# Reshaping an antibody interface on a tail fiber assembly protein

## The starting design and how it sits

The target is a tail fiber assembly protein from Enterobacteriaceae; the sequence may cover only one of its domains. No laboratory measurements inform this section: structures and binding outcomes alike are computed predictions.

Target: MDNKMLTLKNLTRYTPETYISGVIYLRDDEGNDWYESQKLFREDTWKIVYGDDGIICSCAKDVSMLYPVDMSVTEVEALPAGFDADLTWRFDGTSIVKIPQQSV

The binder is an antibody Fv, a heavy-chain and a light-chain variable domain, each numbered sequentially from its first residue.

Starting design, heavy-chain then light-chain: VH: QVQLQESGPGLVKPSETLSVTCTVSGGSIFSGAYIWGWIRQPPGKGLEWIGSIFHIRKTYYNPSLKSRVTISVDTSKNQFSLKLSSVTAADTAVYYCARGTLNEGGFLYFGGQPPFEHWGQGTLVTVSS VL: DIQMTQSPSTLSASVGDSVTITCRASQSIDSFLAWYQQKPGKAPKLLIYKASTLQSGVPSRFSGSGSGTEFTLTISSLQPDDFATYYCQQFEDSPTTFGQGTKLEIK

A model of the two together, with the target as the first chain:
């Protein structure tokens, strides 16, 4: 058992000691840099972006295309049938689950 | 390509709520690549950022207006709206909606409130009795 | 809030001239600065972002420079279409703020 999928929790802005002028840098709760951590994600996984409530607002296979400011990023091997980053899905810490919708 | 169009009442009475809606065509407000903002300009004066929304639920407000402003989204109509409560004559302005790009080439060049590359034509809202 | 101060407030020039407009920030904003052009009755148009990067479709006679607290917009070989009001915007910190504007008038 293993199969740990990478997660970067709560990516927030910081200024590293060495930086490129005009570039925004992010680090997660454990101090991992966003740009350095991108290479740790598998190329064949989906990367989902979600807030503190788990609601998923962005998704891509190319992690460099994301804008995860003040959010978390988790990689998953597959997306549920019918998934879209349309705020009707959340990440519960393990799985992508549909948010219950109010019937009219 | 993308087009933004403001619509609003034109005239609002003091102490009431100003409401303006931006209709987006040629692109989705769902997109995680963009942020959607409201900027106003009193006649003959400069520009003031009111607030922005991205990931359709994360809002940023100018502290000078935060107690009176709400930005909301209607995804079914591809619209986002501004409400400003308890208005006075000082709130008379042209109200613009605009779009900013958040990610360029894999580097993050924009912190939360980027420059806006697409603007609506603006709508004047006058606060008067 | 970061205060943005533009100078001059008004500038007169002739077609073919080169002009420089200055924007000063009350604290360092690195390179997080944009320039806009606005004509009467129209929305602002983004010209330059990241202090010196030209927006797509903007003529190369527009250029920007600076970092930290001092920034310039240079318009070389002025055309009739360039007479407008110019605004800078800092996007380093919340709230994003604009300069008060520089009106470029035909002499």
């Amino acid at each position: 058992m293993d199969n740990k999928m990478l997660t970067l929790k709560n990516l927030t802005r910081y200024t590293p000691e060495t930086y490129i002028s005009g570039v925004i840098y992010l680090r997660d709760d454990e101090g991992n840099d966003w740009y350095e951590s991108q290479k740790l994600f598998r190329e064949d996984t989906w990367k989902i972006v979600y807030g503190d409530d788990g609601i998923i607002c962005s998704c891509a296979k190319d992690v460099s295309m994301l804008y995860p400011v003040d959010m978390s990023v988790t990689e998953v091997e597959a997306l549920p049938a019918g998934f879209d980053a349309d705020l009707t899905w959340r990440f519960d810490g393990t799985s992508i689950v549909k948010i219950p919708q109010q019937s009219v | 390509q993308v087009q933004l169009q403001e619509s609003g009442p034109g005239l609002v009475k003091p102490s009431e709520t100003l409401s303006v809606t931006c209709t987006v065509s040629g692109g989705s407000i769902f997109s995680g690549a963009y942020i959607w903002g409201w900027i106003r300009q009193p006649p003959g004066k400069g520009l003031e950022w009111i607030g922005s929304i991205f990931h359709i639920r994360k809002t940023y407000y100018n502290p000078s207006l935060k107690s009176r402003v709400t930005i909301s989204v209607d995804t079914s109509k591809n619209q986002f709206s501004l409400k400003l409560s308890s208005v006075t004559a000082a709130d008379t302005a042209v109200y613009y909606c605009a779009r900013g790009t958040l990610n360029e080439g894999g580097f993050l060049y924009f912190g939360g409130q980027p420059p806006f590359e697409h603007w609506g034509q603006g709508t004047l809202v006058t606060v008067s009795s | 809030d970061i205060q943005m101060t533009q100078s001059p407030s008004t500038l007169s020039a002739s077609v073919g001239d080169s002009v420089t407009i200055t924007c000063r920030a009350s604290q360092s904003i690195d390179s997080f600065l944009a320039w806009y052009q606005q004509k009467p009755g129209k929305a602002p148009k983004l010209l330059i972002y990241k202090a010196s990067t030209l927006q797509s479709g903007v003529p190369s006679r527009f250029s920007g420079s600076g970092s930290g607290t001092e920034f310039t917009l240079t318009i070389s070989s002025l055309q009739p279409d360039d007479f407008a009001t110019y605004y800078c915007q800092q996007f380093e910190d919340s709230p994003t703020t604009f300069g008060q504007g520089t009106k470029l008038e035909i002499k």

The heavy-chain does most of the work. In its third loop, L102 and L108 pack on target Y67, F107 packs on target Y35, and N103 hydrogen-bonds to the backbone of target S64 and L66. The backbone of L108 pairs with that of target I24. In the second loop, H55 and K58 reach target M71, I56 meets target L87, and R57 forms a salt bridge with target D53. F30, in the first loop, rests on target D86. The light-chain adds F32, against target G22 and I24, and E92, which pairs with target R13.

## Round 1: heavy-chain F110->D, light-chain F32->W

With heavy-chain F110->D and light-chain F32->W, the design's engagement with the target likely intensifies, and this variant becomes the parent. F110 offers only a backbone hydrogen bond to target Y67; D110 forms a salt bridge with target R13, while light-chain E92 loses its own. W32 keeps target G22 but leaves I24. An acidic residue plausibly suits basic R13 at this new position, though the two substitutions are not separated.

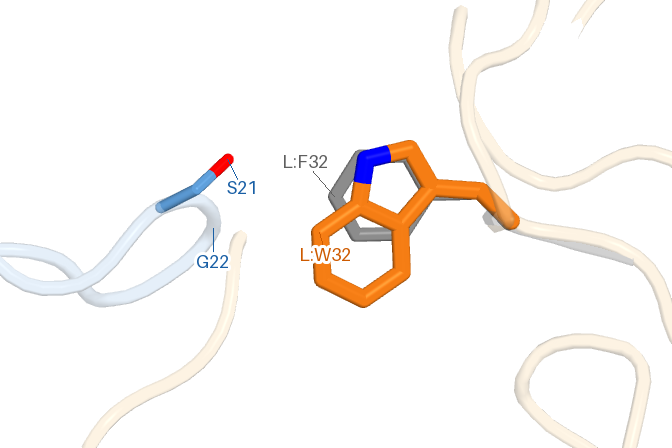
Light-chain F32->W near target S21 and G22, with the old side chain in gray, the new one in orange and the target's residues in blue. Each close-up shows one of several predicted models, with close polar atoms joined by dashes; a bond that most other predictions lack is treated as absent in the text.

## Round 2: heavy-chain F30->W, heavy-chain D110->S

Versus the parent, the variant with heavy-chain F30->W and D110->S is probably a far weaker binder, so the parent stays. In the parent, F30 packs on target A85 and D86, and D110 holds its salt bridge with target R13. The model finds no trustworthy placement for the variant, so its new contacts cannot be read. Serine carries no charge to offer R13, which may contribute.

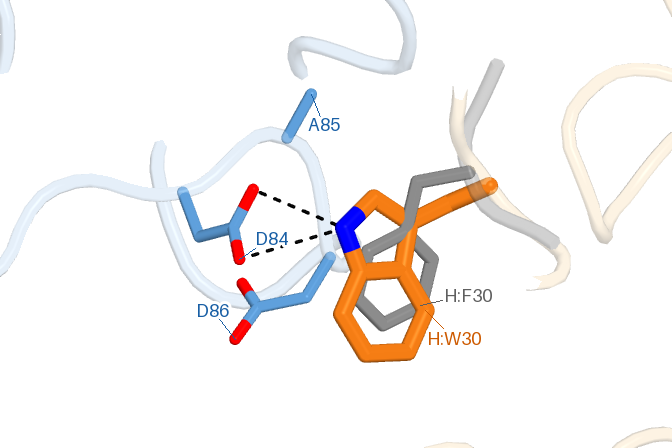
Heavy-chain F30->W near target D84, A85 and D86.

## Round 3: heavy-chain R57->H and L102->M, light-chain D30->R and W32->K

Four changes are made to the binder: heavy-chain R57->H and L102->M, and light-chain D30->R and W32->K. The predicted outcome for binding is a steep decline, and the parent is kept. R57 pairs with target D53 and packs on L87, L102 packs on Y67, and W32 packs on G22; D30 only grazes S21. The variant's pose is unreliable. Histidine is less dependably charged than arginine, a possible weakness opposite D53, but nothing isolates it.

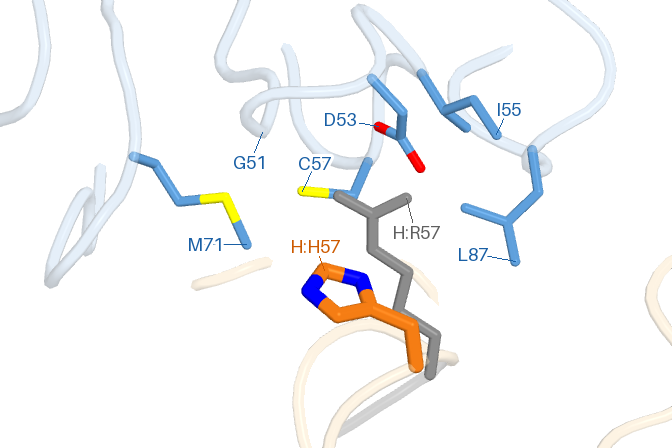
Heavy-chain R57->H near target G51, D53, I55, C57, M71 and L87.

## Round 4: heavy-chain F30->I, heavy-chain Y109->A

With heavy-chain F30->I and Y109->A, engagement with the target likely fades badly, and the parent is unchanged. F30 packs on target A85 and D86; Y109 packs on target V23, and its backbone hydrogen-bonds to Y67. No dependable pose replaces these contacts. Alanine's small side chain probably covers V23 poorly, although the share owed to I30 is unknown.

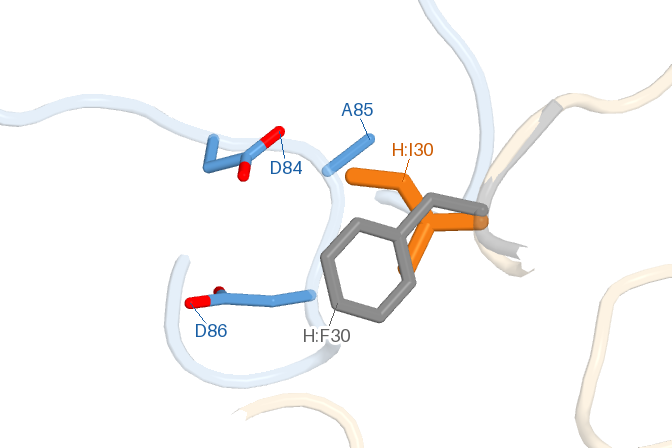
Heavy-chain F30->I near target D84, A85 and D86.

## Round 5: heavy-chain F30->V, heavy-chain N103->V

Versus the parent, the variant with heavy-chain F30->V and N103->V is probably the stronger binder, and it becomes the new parent. V30 keeps target A85 and gives up D86. V103 loses the side-chain hydrogen bonds to the backbone of target S64 and L66, but still packs on M65 and adds Y67. A nonpolar side chain plausibly suits those two neighbors. Elsewhere, the backbone of D110 now pairs with that of target G22.

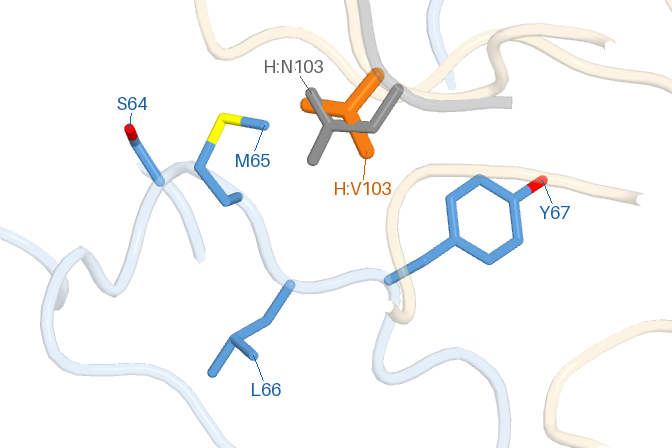
Heavy-chain N103->V near target S64, M65, L66 and Y67.

## Round 6: heavy-chain S31->E, heavy-chain L102->R

Two changes are made to the binder: heavy-chain S31->E and L102->R. The expected outcome for binding is a decline, so the parent remains. R102 packs on target Y67 just as L102 does, and residue 31 makes only glancing contact either way. Nearby, A33 and V103 both lose their packing on target M65, while A33 gains contact with Y67. These shifts do not clearly explain the result.

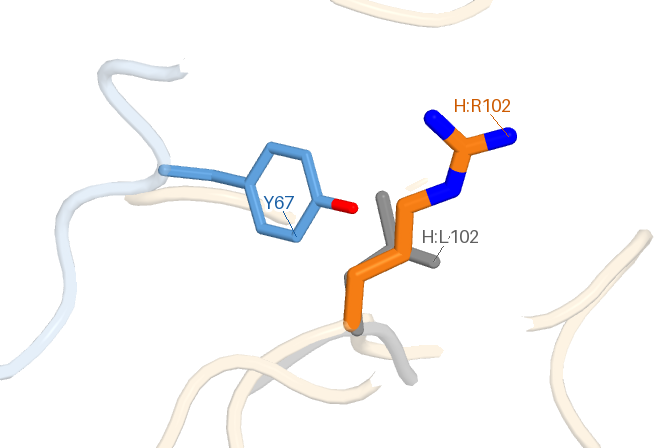
Heavy-chain L102->R near target Y67.

## Round 7: heavy-chain I35->L, F54->D and I56->R, light-chain W32->F

With heavy-chain I35->L, F54->D and I56->R and light-chain W32->F, engagement with the target likely remains steady, and the parent is retained. D54 drops the packing of F54 on target Y67, but neighboring H55 picks that residue up. R56 trades target D86 and L87 for C57, Y67 and M71, and its side chain hydrogen-bonds to the backbone of V69. F32 still packs on G22, and residue 35 touches nothing steadily. Gains and losses plausibly cancel.

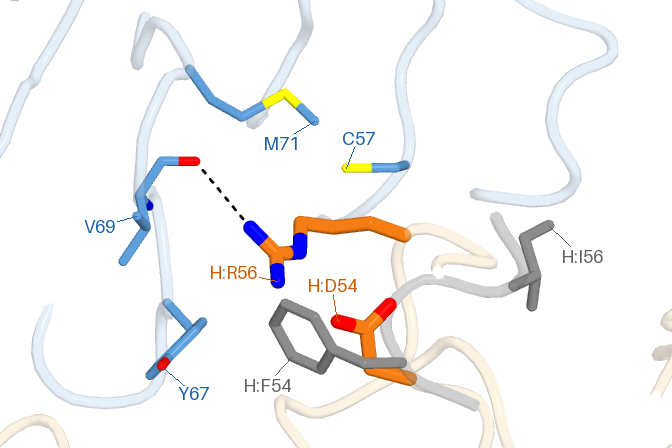
Heavy-chain I56->R and F54->D near target C57, Y67, V69 and M71.

## Round 8: heavy-chain F107->I, heavy-chain D110->A

Versus the parent, the variant with heavy-chain F107->I and D110->A is probably the weaker binder, and the parent stands. I107 keeps target V23 but loses I20 and Y35. A110 preserves the backbone pairing with target G22, yet the salt bridge with R13 is gone. Losing that charge is a likely cost, though the smaller side chain at 107 may share the blame.

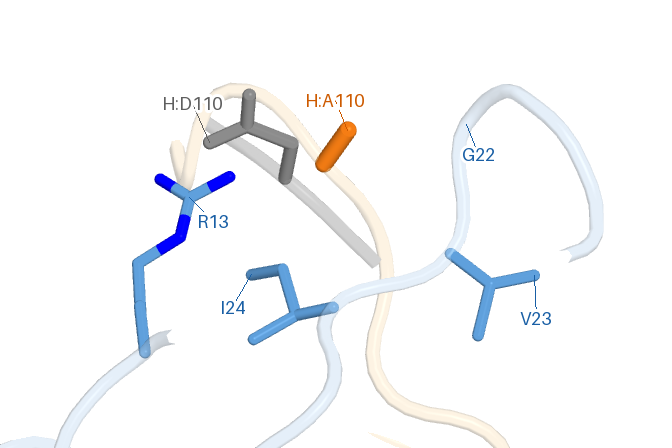
Heavy-chain D110->A near target R13, G22, V23 and I24.

## Round 9: heavy-chain V30->Y, G106->P, F107->W and Y109->I

Four changes are made to the binder, all in the heavy-chain: V30->Y, G106->P, F107->W and Y109->I. The predicted outcome for binding is a severe decline, and the parent is kept. V30 packs on target A85, G106 lies lightly against Y35, Q38 and S64, F107 packs on I20, V23 and Y35, and Y109 packs on V23. The variant yields no reliable pose. Added bulk at 30 and 107 may be hard to accommodate, but the four effects cannot be separated.

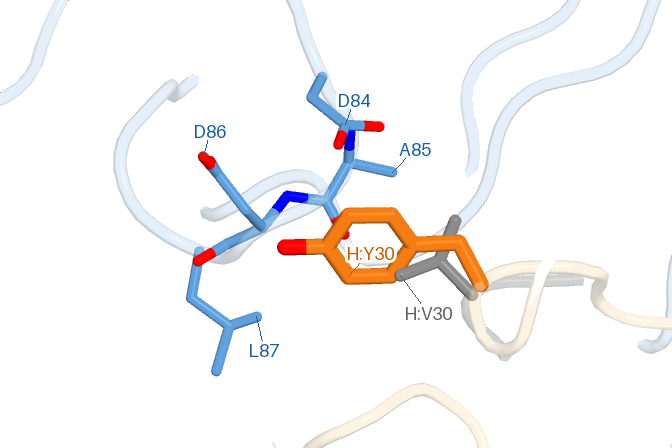
Heavy-chain V30->Y near target D84, A85, D86 and L87.

## Round 10: heavy-chain L108->R, light-chain D30->T

With heavy-chain L108->R and light-chain D30->T, engagement with the target likely collapses, and the parent is unchanged. L108 packs on target L26, Y35 and Y67, while its backbone bonds with I24 and Y35. Light-chain D30 has no steady contact to lose. Though the variant's pose is unreliable, a charged arginine plausibly fits poorly among such largely nonpolar neighbors.

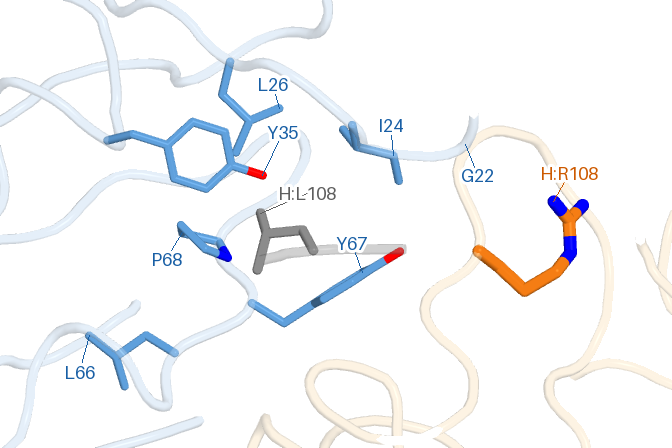
Heavy-chain L108->R near target G22, I24, L26, Y35, L66, Y67 and P68.

## Round 11: heavy-chain I56->V, R57->I, V103->A and G111->R

Versus the parent, the variant with heavy-chain I56->V, R57->I, V103->A and G111->R is probably a much weaker binder, so the parent stays. V56 keeps target L87 but loses D86. I57 exchanges the salt bridge with D53 for packing on M71. A103 leaves M65 and Y67, and R111 merely grazes G22. The lost charge pairing and the smaller side chain at 103 are both plausible causes.

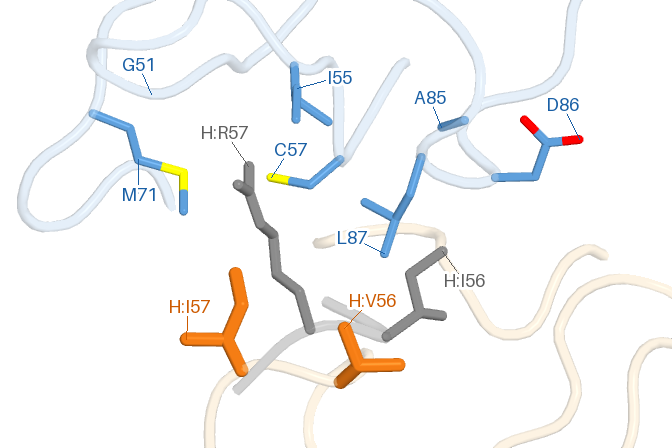
Heavy-chain R57->I and I56->V near target G51, I55, C57, M71, A85, D86 and L87.

## Round 12: heavy-chain G32->T, heavy-chain H55->F

Two changes are made to the binder: heavy-chain G32->T and H55->F. The modelled outcome for binding is a decline, and the parent remains. T32 gives up a backbone hydrogen bond to target S58 and packs on C57 and M71, the very residues H55 covers in the parent. F55 has no steady contact. The larger side chain at 32 may displace residue 55, but neither substitution is tested alone.

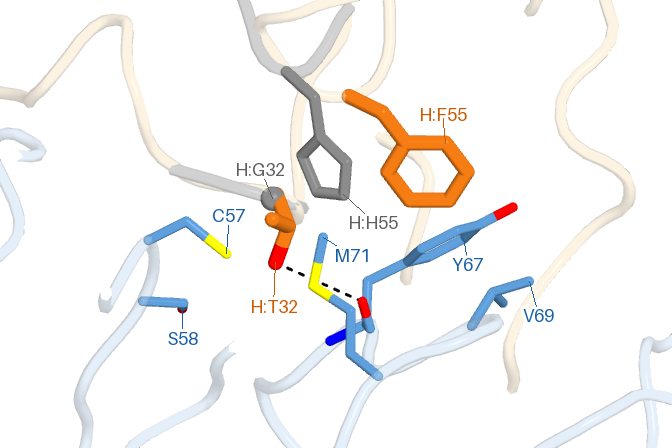
Heavy-chain H55->F and G32->T near target C57, S58, Y67, V69 and M71.

## Round 13: heavy-chain F54->D, L102->R, F107->I and L108->I

With heavy-chain F54->D, L102->R, F107->I and L108->I, engagement with the target likely intensifies, and this variant becomes the parent. D54 loses target Y67, while R102 still packs on it. I107 keeps V23 and Y35 but not I20. I108 retains its backbone bonds with I24 and Y35, and packs on I24 and Y67. Both isoleucines preserve nonpolar contact, yet the contacts alone do not explain the gain.

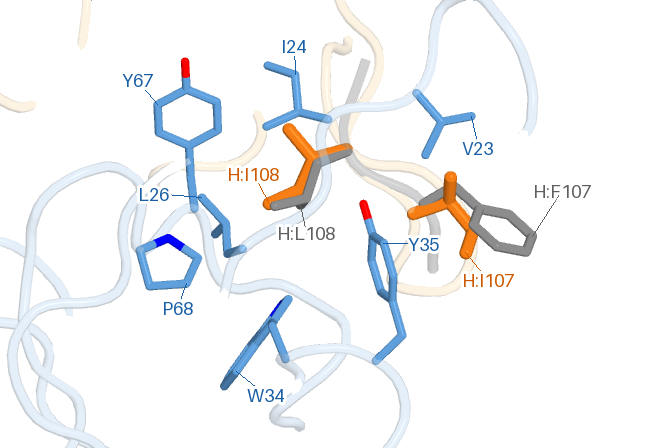
Heavy-chain L108->I and F107->I near target V23, I24, L26, W34, Y35, Y67 and P68.

## Round 14: heavy-chain V30->F, V103->I, I108->L and D110->A

Versus the parent, the variant with heavy-chain V30->F, V103->I, I108->L and D110->A is probably the weaker binder, and the parent is kept. F30 regains target D86, I103 adds M65 and L66, and L108 reaches L26 and Y35. A110 keeps its backbone pairing with G22 but no longer packs on that residue. Most of the packing grows, so the contacts do not account for the decline.

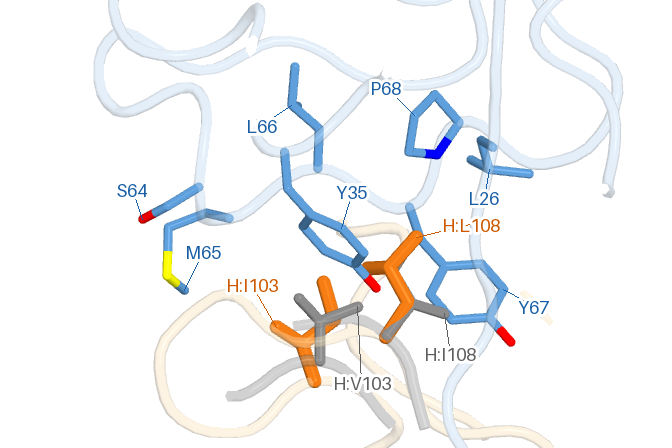
Heavy-chain I108->L and V103->I near target L26, Y35, S64, M65, L66, Y67 and P68.

## Round 15: heavy-chain S31->E, heavy-chain P114->A

Two changes are made to the binder: heavy-chain S31->E and P114->A. The predicted outcome for binding is a decline, and the parent stands. S31 only brushes target M65, and E31 has no steady contact; residue 114 has none before or after. I108 even gains packing on P68. The contacts leave the result unexplained.

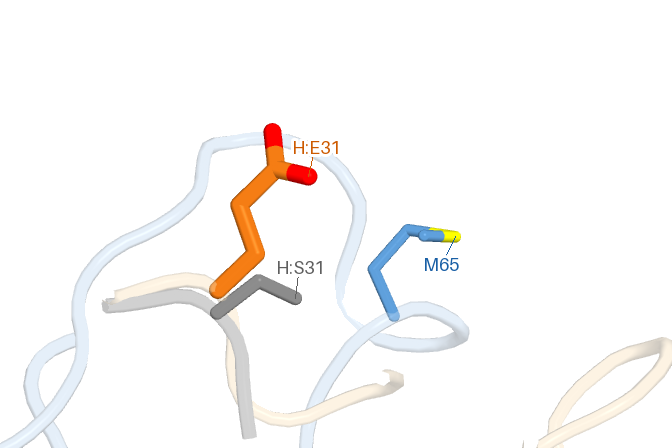
Heavy-chain S31->E near target M65.

## The final design and what this target wants

The variant from Round 13 is the overall best, predicted to bind far better than the starting design.

Final design, heavy-chain then light-chain: VH: QVQLQESGPGLVKPSETLSVTCTVSGGSIVSGAYIWGWIRQPPGKGLEWIGSIDHIRKTYYNPSLKSRVTISVDTSKNQFSLKLSSVTAADTAVYYCARGTRVEGGIIYDGGQPPFEHWGQGTLVTVSS VL: DIQMTQSPSTLSASVGDSVTITCRASQSIDSWLAWYQQKPGKAPKLLIYKASTLQSGVPSRFSGSGSGTEFTLTISSLQPDDFATYYCQQFEDSPTTFGQGTKLEIK

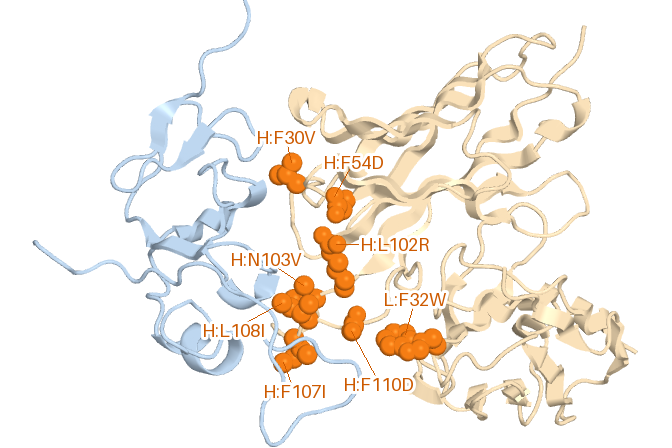
The whole final complex, with the target in pale blue, the binder in pale orange and the side chains that differ from the start as orange spheres.

The predictions favor a binder that works mainly through its heavy-chain third loop. Positions 107 and 108 want nonpolar side chains against target V23, I24, Y35 and Y67; isoleucine serves at both in the final design, and arginine at 108 is best avoided. Position 103 favors valine beside Y67, while alanine there accompanies a steep loss. Position 109 appears to need its tyrosine over V23. At 110, aspartate is favored: serine and alanine appear only in weaker variants, although the salt bridge with R13 is absent from the final interface.

Around this core, position 30 favors compact valine on A85, and arginine at 57 looks worth keeping. Position 102 tolerates arginine against Y67, and 54 tolerates aspartate. Glutamate at 31 is a doubtful choice, since both variants carrying it decline. Most of these substitutions are tested in company, so the lessons are leanings rather than rules.